# Reshaping a minibinder against a Streptomyces transposase

The starting design is a 71-residue helical minibinder. Its target is a Streptomyces protein with an IS116/IS110/IS902 transposase C-terminal domain, and the sequence shown may be just one domain of it.

Target: MAVLVRTCAQFTDARGREEVGEESVVQATRITLGLPVHRIGQLSEEIRNVDARLTRLVERRAPQLLDVVGIGPDTAVALLITVGDNPERLDSEASFAALCGVSPVERSSGRRQFRRLNRGGDRQANAALHRIVFTRLRVDPRAQDHYERRIEEGRTRREIVRCLKRYAAREVFHLVKQLRPAPRS

Starting binder: DKFLELAEAAREIYENSGTPEEFEENLFDYIKENGLVKPKWEEDAEDMMEEQIGWDDFDLEEAISLLKLFI

The binder sits on a largely helical, arginine-rich surface, using helix 3, helix 4 and the loop between them. Its acidic residues pair with the target's R123, R157, R158 and K165, while its W41, M48, L66, L69 and F70 cover a patch around the target's H130 and F134.

Every structure and every change in binding here comes from computation, and none has been checked by experiment. Each round makes substitutions in the template, the best binder so far, and is judged against it.

## 1. What do E61D and E62P do in helix 4?

Result: The pair is expected to hurt badly. Binder E61 has no steady target contact, but E62 forms a salt bridge with target R123. Proline removes that charge and tends to disrupt helices, a plausible cause, though neither substitution is tested alone. The variant cannot be placed reliably, and the template stays.

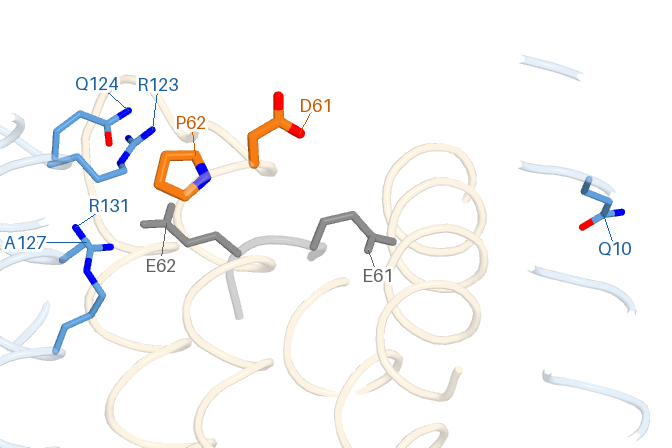
E61D and E62P near target R123, Q124 and A127, with old side chains gray, new ones orange and target residues blue. Here and below, any dashes link polar atoms that lie close in one sampled model; the discussion ignores those that don't recur across predictions.

## 2. How does the binder fare with D1N and S65A?

Result: It is a far poorer predicted binder, with an uncertain position on the target, and is dropped. Binder D1 makes no lasting contact, whereas S65 in helix 4 hydrogen-bonds to target R131. Alanine lacks the hydroxyl for that bond, which may explain the loss, but D1N could contribute.

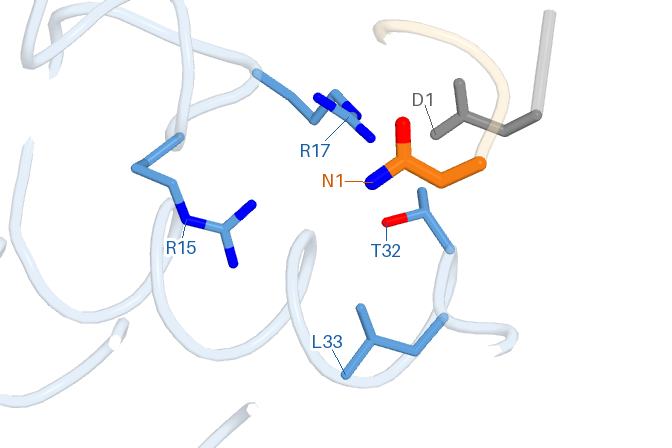
D1N overlaid on the earlier pose, with target R15, R17, T32 and L33.

## 3. What follows from M48V in helix 3?

Result: M48V is predicted to impair binding severely and is not kept. Binder M48 rests against target H130. The shorter, branched valine may fail to fill that space in this template, although there is no dependable model of the complex to show it.

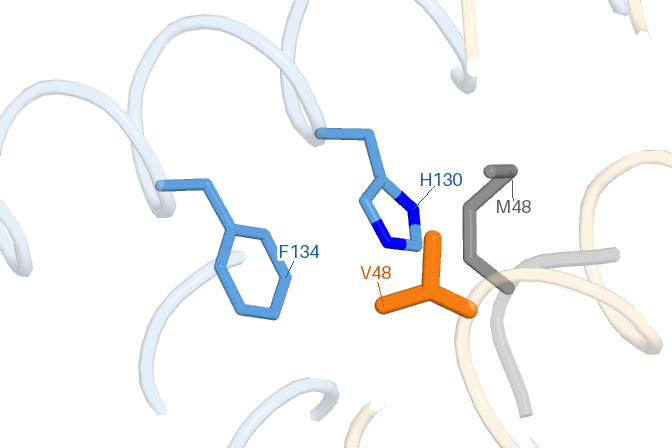
M48V overlaid on the earlier pose, beside target H130 and F134.

## 4. What does W55Y change in the loop?

Result: Predicted binding is about the same. Binder W55 lies against target N118, D122, R123 and N126. In a shifted pose, the smaller tyrosine keeps R123 and N126 and hydrogen-bonds to the latter, as does binder Q52. The new bonds may offset the lost surface. The template is unchanged.

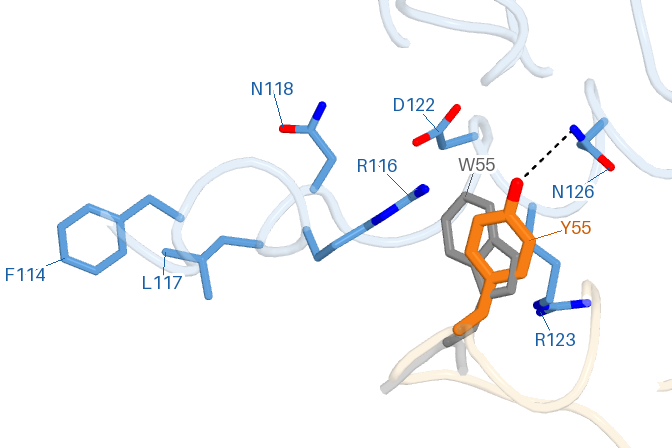
W55Y with target N118, D122, R123 and N126.

## 5. What comes of combining M48F and L66S?

Result: The modelled interface deteriorates, so both are discarded. Binder M48 touches target H130, and L66 in helix 4 lies against target A127 and R131. A rigid ring might crowd the first site, and a small polar serine might leave the second underfilled. With no trustworthy pose, the two effects cannot be separated.

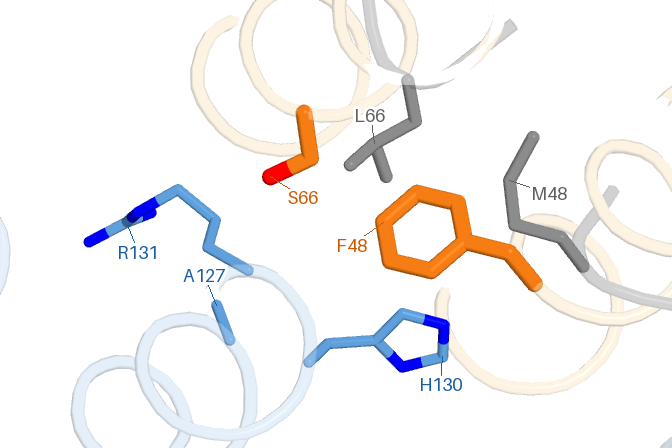
M48F and L66S near target A127, H130 and R131.

## 6. How do E51M and K68P affect the complex?

Result: Together they are expected to hurt greatly and are rejected. Methionine cannot keep the salt bridge from binder E51 to target K165. Binder K68 has no regular target partner, but proline there could distort helix 4. Either might explain why the binder finds no convincing position.

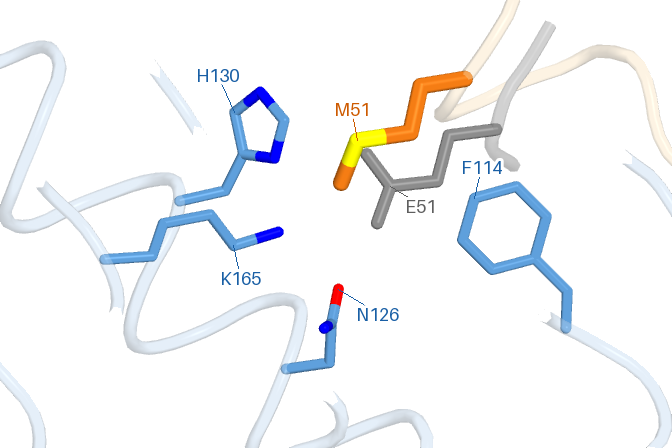
E51M overlaid on the earlier pose, with target N126, H130 and K165.

## 7. What happens with W41Y and L69V?

Result: This variant is a much poorer predicted binder and is set aside. Binder W41 in helix 3 meets target L137 and Y147, while L69 in helix 4 meets target R131 and F134. Both replacements are smaller and may loosen the hydrophobic fit, but the pose is too uncertain to tell which matters.

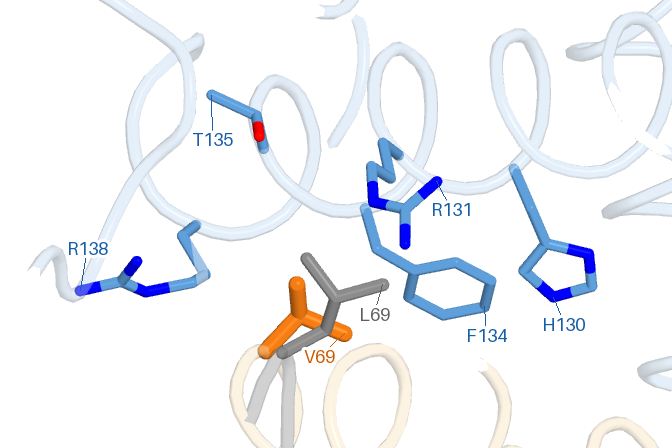
L69V overlaid on the earlier pose, near target R131, F134 and R138.

## 8. What does E51A do on its own?

Result: The modelled interface deteriorates sharply, and the template stands. Alanine removes the salt bridge from binder E51 to target K165, and no reliable pose remains. Because alanine suits helices well, the lost glutamate contact is the likelier cause, a reading that also fits round 6.

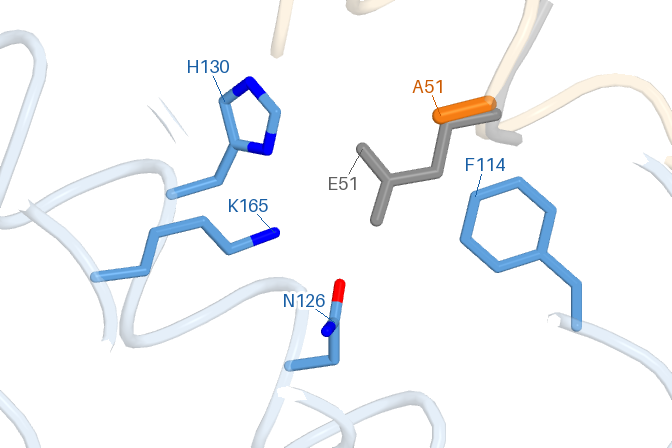
E51A overlaid on the earlier pose, with target N126, H130 and K165.

## 9. What do K40F and W55Y do together?

Result: The pair is predicted to improve binding and enters the template. Binder K40 in helix 3 only grazes target R157, whereas F40 lies against target Y147 and hydrogen-bonds to R157 through its backbone. Binder Y55 keeps the tryptophan's contacts with target N118, R123 and N126 but loses D122. The pose shifts, and binder E21 gains a salt bridge to target R115.

Since W55Y alone made little difference, K40F probably drives the gain, perhaps with help from Y55. It trades a positive charge near an arginine for a ring beside a tyrosine.

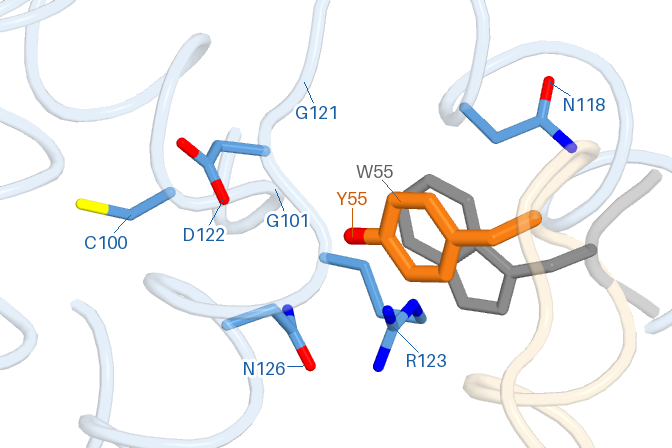
W55Y among target N118, D122, R123 and N126.

## 10. What is the effect of E43S with E61K?

Result: A large loss of binding is predicted, and neither is retained. Binder E43 in helix 3 lies along target R157 and forms a salt bridge that serine cannot make. Binder E61 only brushes target R6, but lysine brings positive charge toward a basic surface. Both could contribute, and the variant's placement is unresolved.

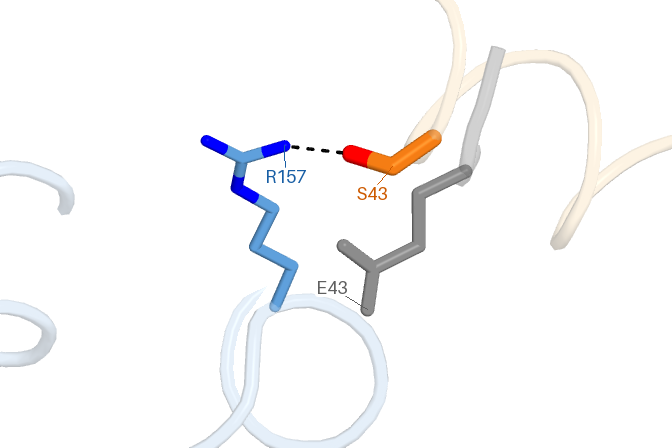
E43S beside target R157.

## 11. How does D47F fare in helix 3?

Result: D47F is expected to hurt here and is not adopted. In this template, binder D47 makes only glancing contact with target R157 and R158. Phenylalanine reaches target H130, R158, V161 and R162, and the pose shifts. Binder F40 gains contact with target R157 and Y55 with target D122, but W41 loses target Y147. That loss may outweigh the gains, though the contacts do not settle it.

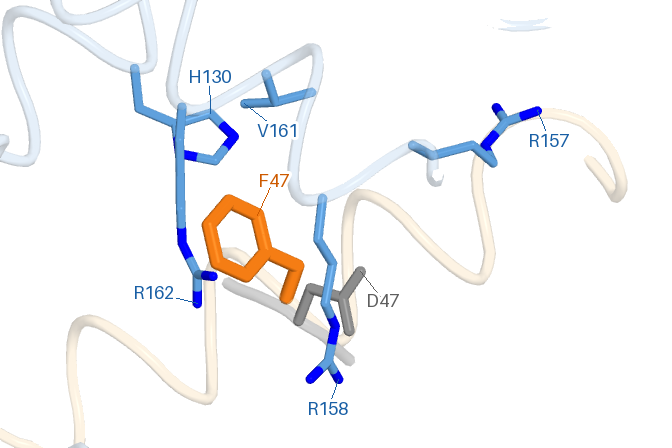
D47F with target H130, R158, V161 and R162.

## 12. What does L69I do in helix 4?

Result: The variant is a poorer predicted binder, with no secure pose, so leucine stays. Binder L69 fits against target R131 and F134. Isoleucine is the same size but branches nearer the backbone, as does the valine of round 7, which suggests that shape matters here.

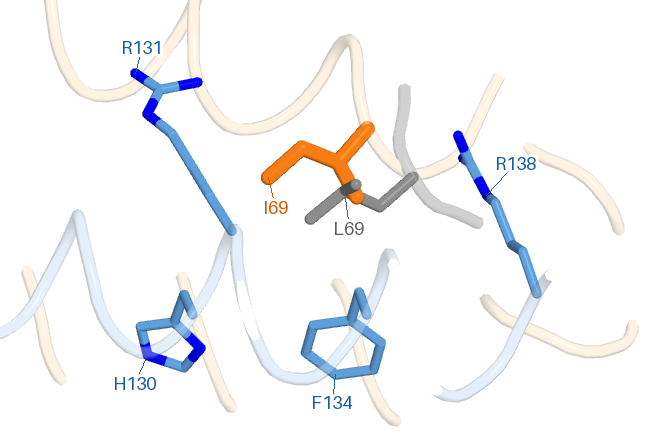
L69I near target R131 and F134.

## 13. What comes of L4E with M48V?

Result: The modelled interface improves, and both join the template. Position 4, in binder helix 1, has no steady target contact before or after. V48 keeps the methionine's contact with target H130 and adds F134, while binder E51 gains contact with target N126.

M48V alone was strongly unfavorable in round 3. The pose reached with F40 and Y55 may suit valine better, or L4E may act indirectly, so neither substitution can take sole credit.

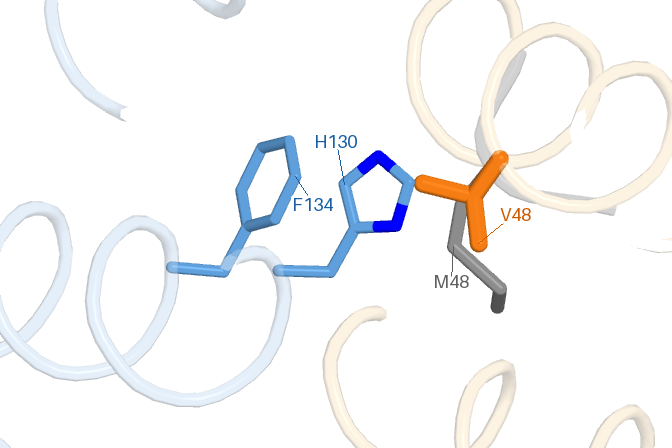
M48V beside target H130 and F134.

## 14. What follows from V48E?

Result: V48E is predicted to impair binding heavily and is discarded. Binder V48 nestles against target H130 and F134. Glutamate would put a charge on this largely nonpolar patch, probably at the cost of shedding its water. The variant cannot be positioned with confidence.

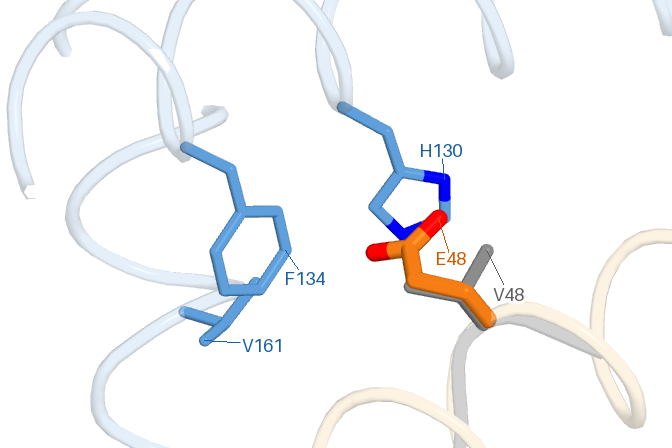
V48E overlaid on the earlier pose, with target H130, F134 and V161.

## 15. How does D47F fare on the current template?

Result: D47F is expected to help and is carried forward. Binder D47 now touches target R158 and forms a salt bridge with it. Phenylalanine gives up that bridge but spreads across target H130, R158, V161 and R162. Binder E51 and Q52 leave target N126 and hydrogen-bond to target H130 and the R123 backbone, respectively.

The ring has the same partners as in round 11, yet the outcome reverses. Only L4E and M48V distinguish the templates, so the smaller neighbor at 48 may give it room.

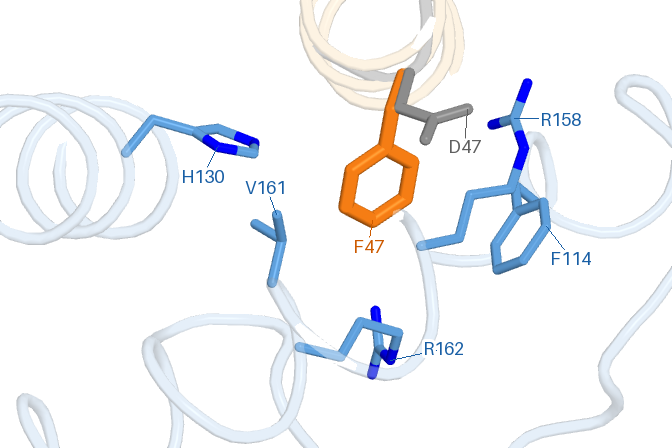
D47F with the old binder overlaid on the new pose, near target H130, R158, V161 and R162.

## 16. What does Q52M change in helix 3?

Result: Q52M gives a better predicted binder and becomes part of the template. Binder Q52 touches target R123 and hydrogen-bonds to its backbone, whereas methionine settles against target N126 and A127. The pose shifts, and binder E51 loses contact with target L117. A flexible nonpolar chain beside the small alanine seems to be worth more than the hydrogen bond.

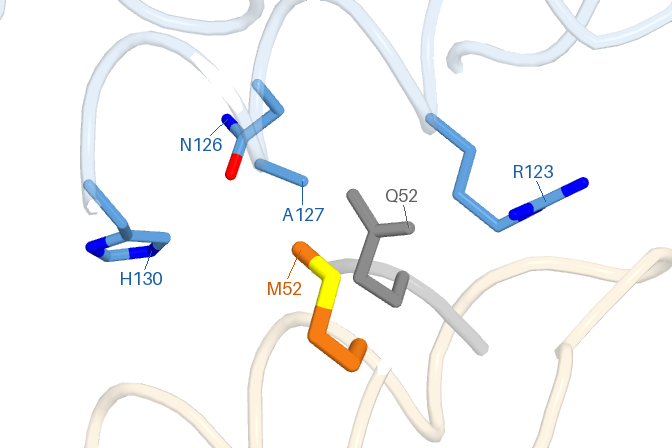
Q52M with target R123, N126 and A127.

## What does this target want from a binder?

The best design comes from round 16. It carries L4E, K40F, D47F, M48V, Q52M and W55Y, has a confidently modelled interface, and is a far better predicted binder than the start.

Final binder: DKFEELAEAAREIYENSGTPEEFEENLFDYIKENGLVKPFWEEDAEFVMEEMIGYDDFDLEEAISLLKLFI

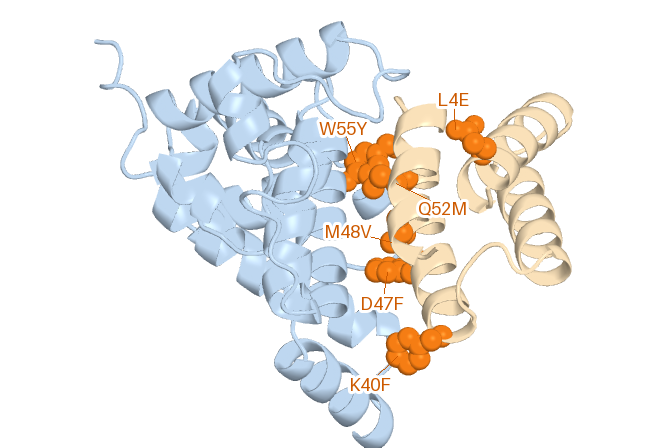
The final complex, with the target pale blue, the binder pale orange and side chains that differ from the start as orange spheres.

The predictions favor a hydrophobic center. Binder F40 and W41 cover target Y147, F47 and V48 meet target H130, and M52 and L66 meet target A127. Binder W41, V48, L69 and F70 gather around target F134. In the loop, either tyrosine or tryptophan at 55 appears to suit target R123 and N126.

Around that center, they favor acidic partners for the target's basic residues: binder E43 and D44 for R157, E50 for R158, E51 for K165, and D57 and E62 for R123. Binder S65 adds a hydrogen bond to target R131. Of these, only E51 is tested alone.

They argue against removing the glutamate at 51, placing one at 48, or branching near the backbone at 69. Prolines in helix 4 also look risky, though they appear only in paired substitutions. Finally, they favor judging positions 47 and 48 in context, since the same substitution can be expected to hurt in one template and help in another.